The target is the archaeal large ribosomal subunit protein uL30.

Target sequence: MNQNQTIEGATRPKLFLAVRIRGTVGDNPRMELALKSLGMESKFNARLVPGNPDMLGMLRKAKDQVTWGELEPETLEMILSKRAEKSGPGPHRLDEEFARLHFKIQDLGDLAKQIIGGEVDLQRLWRAGVKSTIRLHPPKGGFKKSTKRPYNSSGELGYRGREINRLAKRMI

Starting binder sequence: SEAERLDKEIREIKFFLRFARSDLREARRAGANGGGVSPAQIRLIENFIRMLERELAEFRRRRAQ

Computed backbone of the complex, before any changes:
């Protein structure tokens, strides 16, 4: 599958997954509130992020707490089915009925493809009741490198490109 | 210099304000009619904006001195 697919007929940016991998840090209350505003109040909270300049700029400012990269449809399907939560009473997990009811889409795999492809934007997902905060499990096997250094400097922080998908699969 | 430090802080706070105000609009739309963004989350963004506005005013006062 082409990982850098351009959405034909639309000028949508790529979809990113951002994952908070460091907890409360130092005397930086501005950044803590920014992360809370993005729905990443706690370690291992994650957020679907559109790749527009402002959002990517915010992620770069959060590089000492967050890792991120371009999300693939298979990974998004796993997130939607196993980690995403609905607001309100009742069952929290998304299922095929949710996809059919809110989007007239057969299953979560097709929903994931349409979110990546831009046919379903993030606003529609959230308006349907899906929480913007995704609570992930700590990675199986732990982190391979330091959570206090950048990914490109023998660490885990910051932009990691499509390697975000490998990390995310260990946190589902 | 102190002036350069203050100018850098002012630019950073302005970036956070632009982002937070846009985020608030998005959150209000997403939370309408029981959507996935809670009233508590919306209040959190509003509080963040108020904090940023106070910080900006303080840094501008110091810069003007």

All structures and binding effects described here are predicted by a model, and none is an experimental observation.

The first design changes the binder's phenylalanine 15 to methionine and phenylalanine 19 to glutamate, and it scores far below the starting binder, its parent. In the parent, both rings project from the first helix: Phe15 lies against the target's Gly57, Met58 and Lys61, and Phe19 against its Leu38, Met55 and Met58. The variant has no reliably predicted binding position. A charge among these nonpolar side chains is probably costly, though losing the ring at 15 may also contribute.

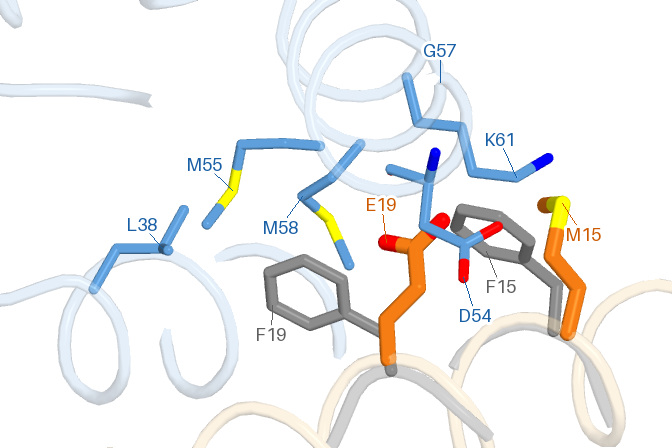
Phenylalanine 15 to methionine and phenylalanine 19 to glutamate, overlaid on the parent's pose near target Leu38, Met55 and Met58, with old side chains gray, new ones orange and target residues blue. Only one of the repeated predictions is pictured each time, with dashes for its possible hydrogen bonds; the discussion ignores those that don't recur across predictions.

Changing glutamate 12 to valine and isoleucine 45 to methionine greatly reduces predicted binding. The parent's Glu12 forms a salt bridge with target Arg30, while Ile45, on the second helix, rests on target Ser37. Valine is uncharged and less suited to a helix, and methionine is longer and more flexible than isoleucine. The model cannot place this variant with confidence, so the cause remains open.

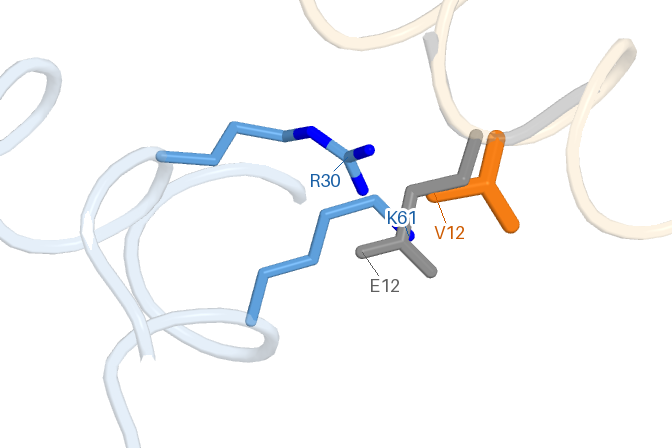
Glutamate 12 to valine, overlaid on the parent's pose beside target Arg30 and Lys61.

With glycine 36 changed to proline and methionine 51 to lysine, predicted affinity decreases. Gly36, in the loop between the binder's helices, makes a backbone hydrogen bond with the backbone of target Trp126. Proline, which has no amide hydrogen, instead leans on target Arg127 and Gly129. Met51 covers target Arg30 and Leu33, whereas lysine only grazes Pro29 and Leu33. Hydrogen bonds from binder Gly35 to target Ser87 and from binder Gln41 to target Lys36 also disappear, suggesting a disturbance around the loop.

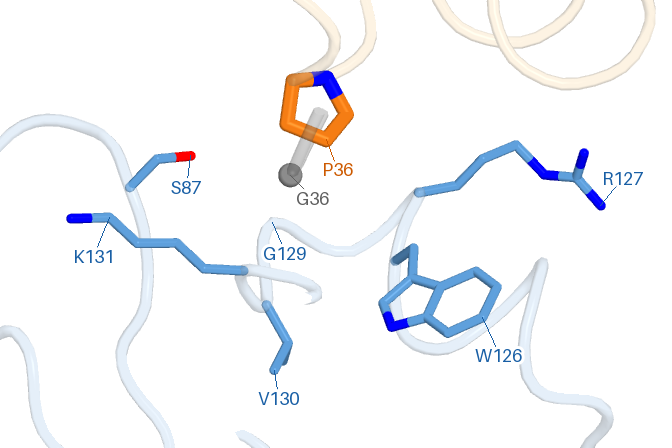
Glycine 36 to proline, with target Ser87, Trp126, Arg127 and Gly129.

The combination of glutamate 9 to tryptophan and glutamine 41 to leucine is computed to be strongly unfavorable. Binder Glu9 pairs with target Arg30, and Gln41 hydrogen-bonds to the target backbone at Lys36 and Ser37. No dependable complex emerges for the variant. Leucine's side chain cannot satisfy those polar backbone groups, which is one plausible cost; the bulk of tryptophan is another.

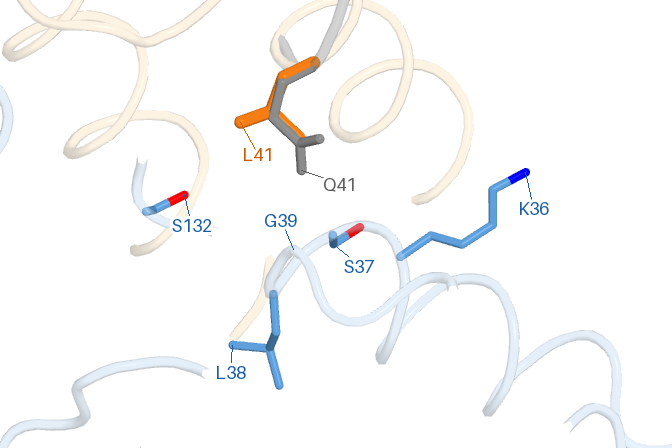
Glutamine 41 to leucine, overlaid on the parent's pose near target Lys36 and Ser37.

A design carrying phenylalanine 15 to leucine and leucine 52 to isoleucine scores far below the parent. Phe15 spreads over target Gly57, Met58 and Lys61, and Leu52 adjoins target Arg30. Both changes preserve hydrophobicity, yet the binder's placement becomes uncertain. Shape may therefore matter at one or both sites, since leucine lacks a flat face and isoleucine branches closer to the backbone.

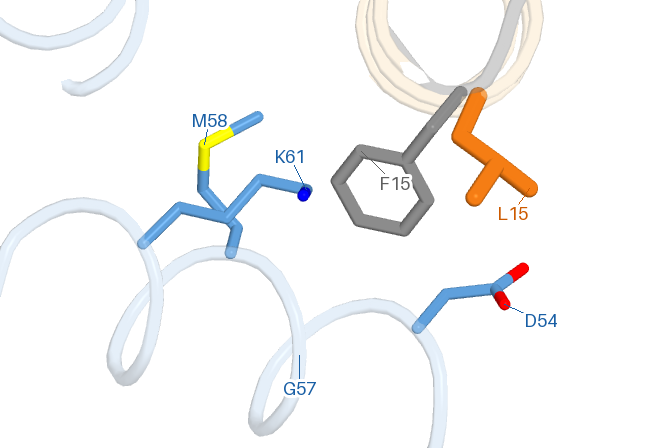
Phenylalanine 15 to leucine, overlaid on the parent's pose against target Gly57, Met58 and Lys61.

Predicted binding falls sharply when isoleucine 13 becomes glutamate and phenylalanine 48 becomes asparagine. From opposite helices, Ile13 and Phe48 both touch target Arg30, and the ring also covers target Leu33 and Ala34. The variant's pose is unresolved. An arginine offers a nonpolar stem as well as a charge, and these polar replacements probably cover that stem and its neighbors poorly.

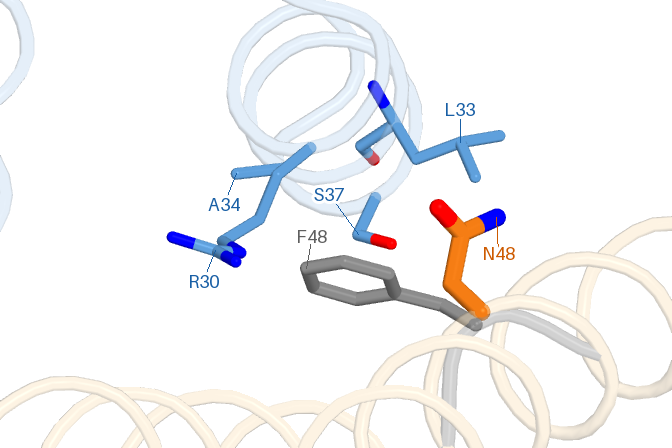
Phenylalanine 48 to asparagine, overlaid on the parent's pose by target Arg30, Leu33 and Ala34.

Arginine 29 to threonine, together with phenylalanine 48 to valine, also brings a large decrease in predicted affinity. Binder Arg29 touches target Gln123 and sits near the like charge of Arg127, so threonine could relieve some repulsion, but the model finds no convincing arrangement. Valine, like asparagine, may be too small to span target Arg30, Leu33 and Ala34, although neither is tested alone.

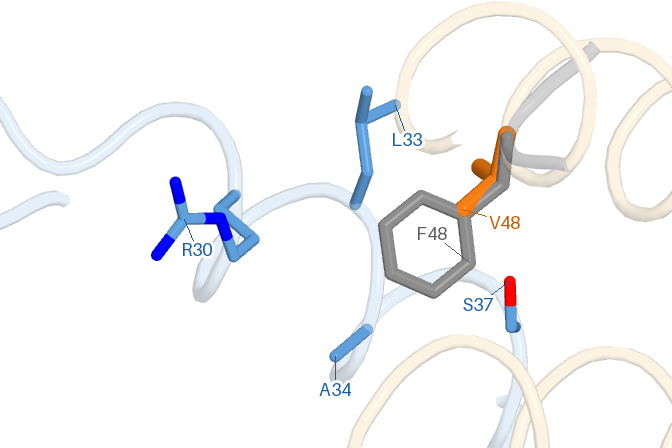
Phenylalanine 48 to valine, overlaid on the parent's pose by target Arg30, Leu33 and Ala34.

The next design changes glutamate 9 to aspartate and glycine 36 to phenylalanine, and is computed to be highly unfavorable. The shorter acid loses the salt bridge to target Arg30 and finds no lasting partner. Phe36 lies on target Ser87 and Gly129, replacing glycine's backbone bond to Trp126, and binder Gly35 again loses its bond to Ser87. As with proline, added side-chain contact appears to be a poor substitute for the loop's hydrogen bonds.

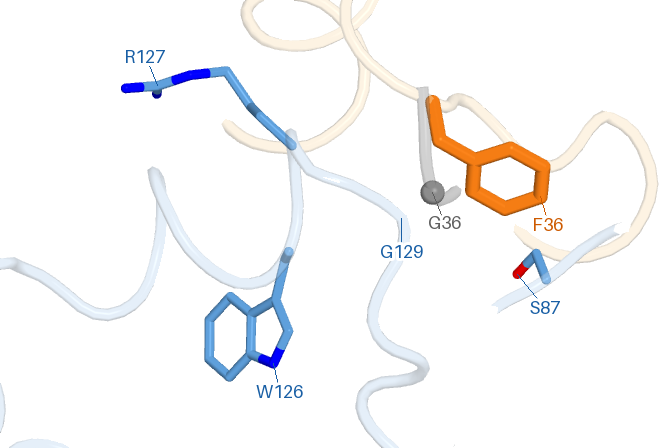
Glycine 36 to phenylalanine near target Ser87, Trp126 and Gly129, with the parent overlaid on the new pose.

Changing glutamine 41 to arginine and glutamate 55 to glutamine improves predicted binding, and this design becomes the parent. Where Gln41 bonds to the target backbone at Lys36 and Ser37, the longer arginine lies across target Gly39 and hydrogen-bonds to Ser132 and Thr133, despite the nearby positive charge of target Arg47. Gln55 keeps a hydrogen bond to target Arg30 in place of a salt bridge. Binder Gly34 gains a backbone bond to target Ser87, while Met51 slips off Arg30. Arginine's wider reach is a plausible source of the gain, but the two changes are not separated.

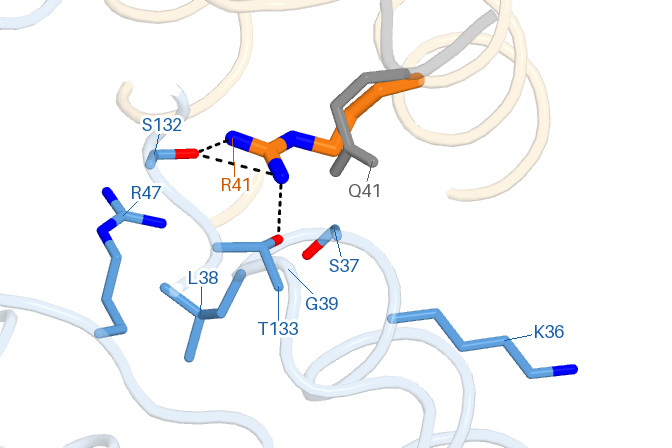
Glutamine 41 to arginine among target Ser37, Gly39, Arg47, Ser132 and Thr133.

Glycine 31 to serine and asparagine 47 to lysine together score above the new parent, and both are carried forward. Binder position 31 has no persistent target contact before or after, though serine may steady the first helix. Unlike Asn47, Lys47 reaches target Leu33, presumably with its hydrocarbon stem. Nearby contacts shift too: binder Phe19 gains target Asp54, Met51 gains Pro29, Phe16 leaves Ala34, and Leu44 exchanges packing on Ser37 for a backbone hydrogen bond to it.

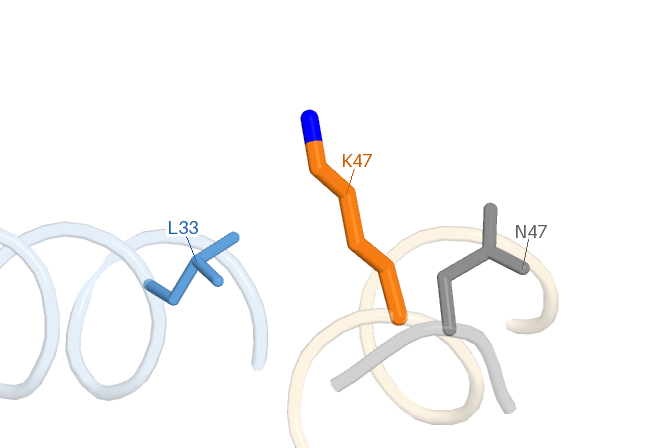
Asparagine 47 to lysine beside target Leu33.

Predicted binding is essentially unchanged by arginine 18 to lysine and alanine 57 to valine, so the parent is retained. Binder Arg18 forms a salt bridge with target Asp54 that lysine does not maintain, and position 57 stays clear of the target with either side chain. The bridge thus seems dispensable, as exposed ion pairs competing with water often are.

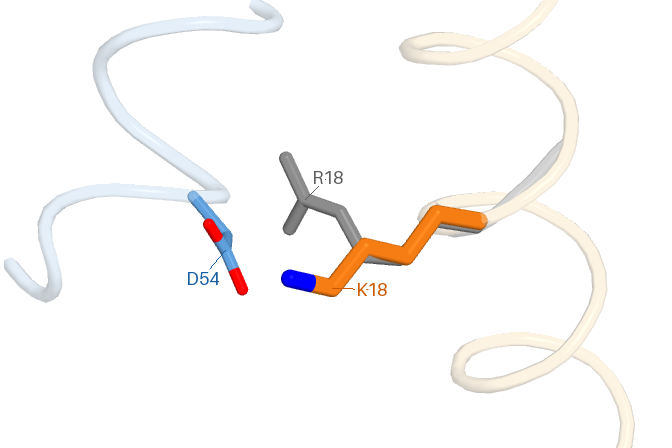
Arginine 18 to lysine near target Asp54.

When leucine 44 becomes phenylalanine and lysine 47 becomes tyrosine, predicted affinity decreases. Leu44 contacts target Lys36 and makes a backbone bond to Ser37; the ring covers Leu33, Lys36 and Ser37 without that bond. Tyr47 gives up lysine's contact with Leu33. Binder Asp23 gains a hydrogen bond to target Ser37 and Phe16 regains Ala34, but Phe19 loses Asp54, Arg41 loses packing on Ser37, and Gly36 loses a backbone bond it makes to Ser132 in the parent. The larger residues may shift how the binder sits.

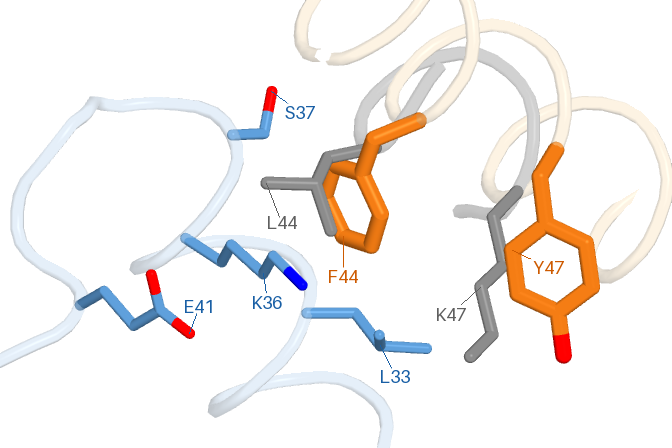
Leucine 44 to phenylalanine and lysine 47 to tyrosine, near target Leu33, Lys36 and Ser37.

A design with leucine 44 changed to glutamine and leucine 52 to methionine scores far below the parent. These second-helix leucines meet target Lys36 and Arg30, respectively, and the variant yields no trustworthy pose. Both replacements are more flexible and glutamine is polar, so a loss of compact nonpolar packing is a reasonable, if unproven, explanation.

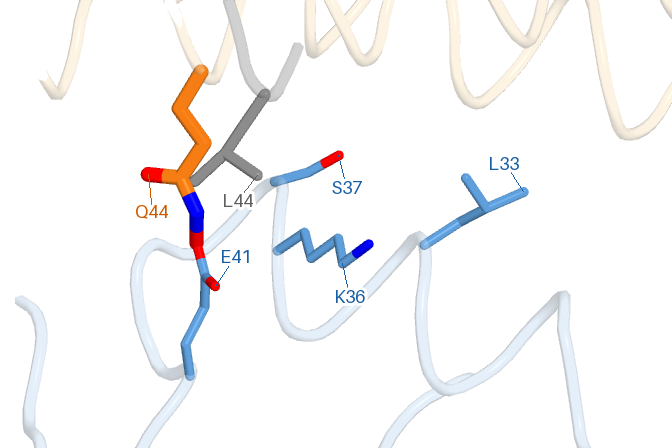
Leucine 44 to glutamine near target Leu33, Lys36 and Ser37.

The pairing of glutamate 12 to isoleucine with glycine 36 to lysine is computed to be very unfavorable. In the parent, Glu12 bridges to target Arg30 and Gly36 bonds backbone to backbone with target Trp126 and Ser132. The variant cannot be positioned reliably. Together with the proline and phenylalanine designs, this suggests that the loop needs glycine's small size or backbone freedom, though the change at 12 may share the cost.

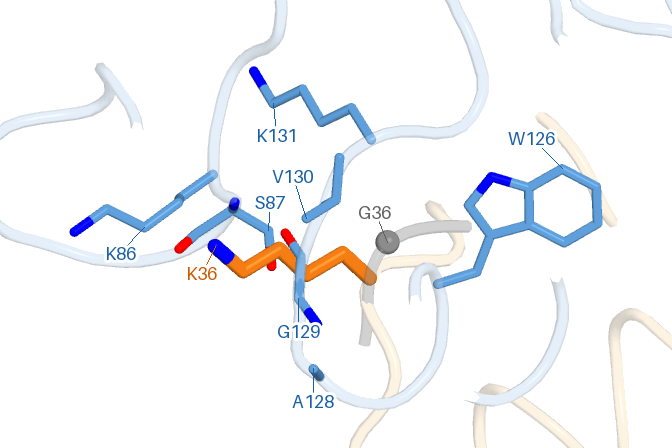
Glycine 36 to lysine, overlaid on the parent's pose near target Ser87, Trp126 and Lys131.

Changing phenylalanine 15 to leucine and phenylalanine 19 to lysine markedly reduces predicted binding. The parent's rings meet over target Met58, with Phe19 also touching Leu38, Asp54 and Met55. Lysine could in principle pair with Asp54, but no credible complex is obtained. This largely nonpolar patch seems to suit neither sign of charge, with the caveat that both designs testing it also remove Phe15.

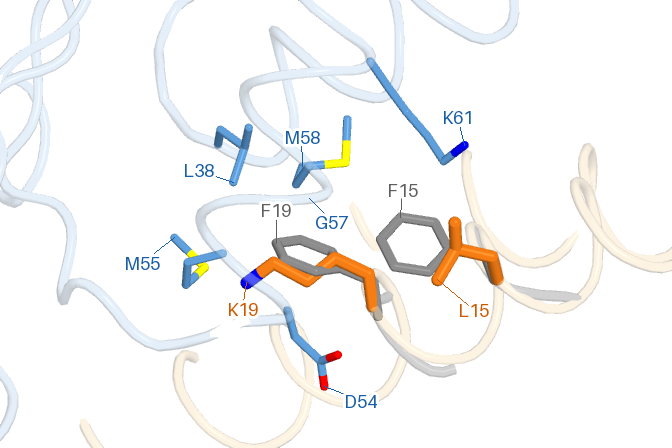
Phenylalanine 15 to leucine and phenylalanine 19 to lysine, overlaid on the parent's pose around target Asp54, Met55 and Met58.

Predicted affinity drops steeply with glutamate 12 to tyrosine and glutamine 55 to asparagine. Both original side chains make polar contacts with target Arg30, and the variant's binding geometry is uncertain. Tyrosine may be too bulky here, or asparagine too short to reach the arginine as glutamate and glutamine do.

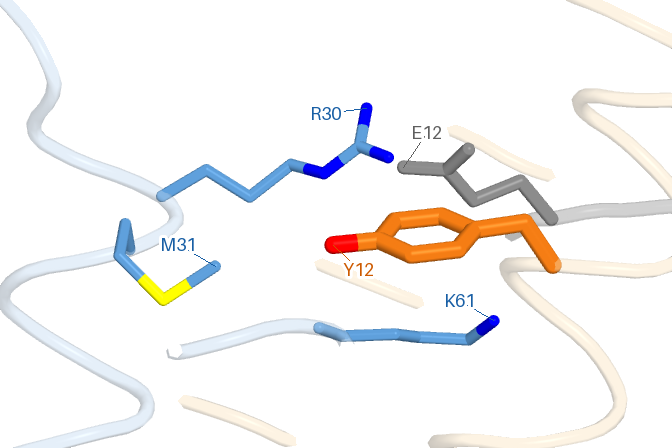
Glutamate 12 to tyrosine beside target Arg30, Met31 and Lys61.

Arginine 18 to glutamine, combined with isoleucine 45 to valine, scores below the parent. Gln18 merely brushes target Asp54, and Val45 still rests on target Ser37. Binder Phe16 regains target Ala34, but Phe19 loses Asp54, Leu44 its bond to Ser37, and Lys47 its contact with Leu33. Because the lysine design loses the bridge at 18 without penalty, looser seating of the second helix around the smaller valine is a possible explanation.

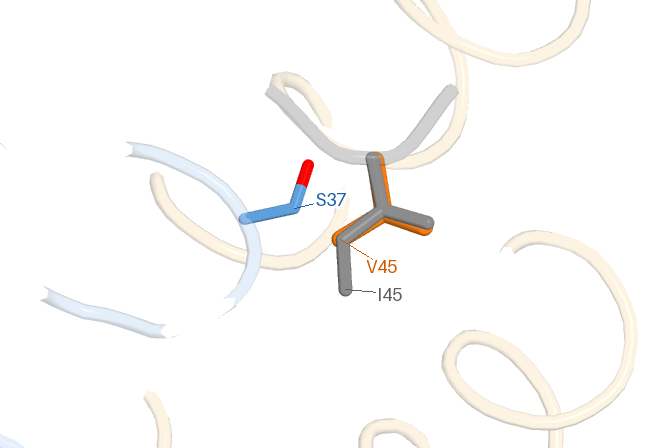
Isoleucine 45 to valine against target Ser37.

With glutamate 9 changed to proline and glutamate 12 to lysine, predicted binding is about the same, and the parent stays. Both salt bridges to target Arg30 vanish: Pro9 makes no sustained contact, and Lys12 sits near Arg30's like charge while lying against target Lys61. These bridges therefore appear inessential in this parent, and their loss alone is unlikely to explain the earlier results at 9 and 12. Position 12 may simply prefer a long, flexible, polar residue.

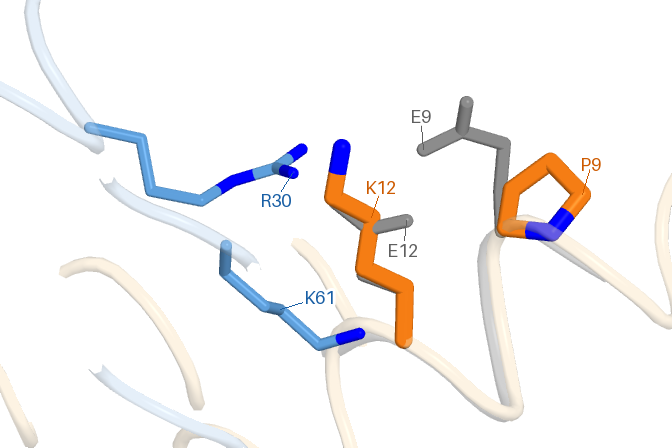
Glutamate 9 to proline and glutamate 12 to lysine, near target Arg30 and Lys61.

The best design overall carries glycine 31 to serine, glutamine 41 to arginine, asparagine 47 to lysine and glutamate 55 to glutamine. It scores far above the starting binder, and its interface is predicted with confidence.

Final binder sequence: SEAERLDKEIREIKFFLRFARSDLREARRASANGGGVSPARIRLIEKFIRMLERQLAEFRRRRAQ

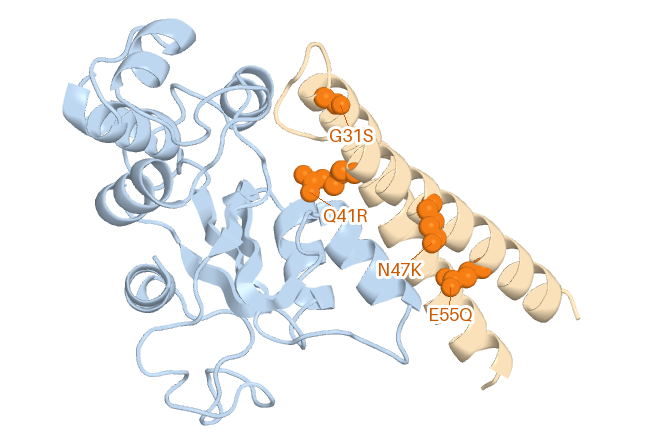
The final complex, with the target pale blue, the binder pale orange and side chains that differ from the start as orange spheres.

Although every design changes two positions at once, the predictions favor a consistent pattern. On the first helix, they favor aromatic rings at binder positions 15 and 19 which, with the untested Phe16, cover the target surface around Met58. Around target Arg30, Leu33, Lys36 and Ser37, they favor well-fitted nonpolar side chains: Ile13, Leu44, Ile45, Phe48, Met51 and Leu52. Glycine is preferred at 36, letting the loop backbone bond to target Trp126 and Ser132 while its neighbors reach Ser87. Long polar side chains suit the edges, with Arg41 reaching target Ser132 and Thr133, Lys47 lying on Leu33, and Gln55 bonding to Arg30.

The salt bridges from binder positions 9, 12 and 18 appear to matter less than this packing and backbone fit. The predictions argue against charge at 19, smaller residues at 15 or 48, any of the tested replacements for Gly36, and branched or aromatic side chains at 12. Even conservative changes at 45 and 52 call for caution.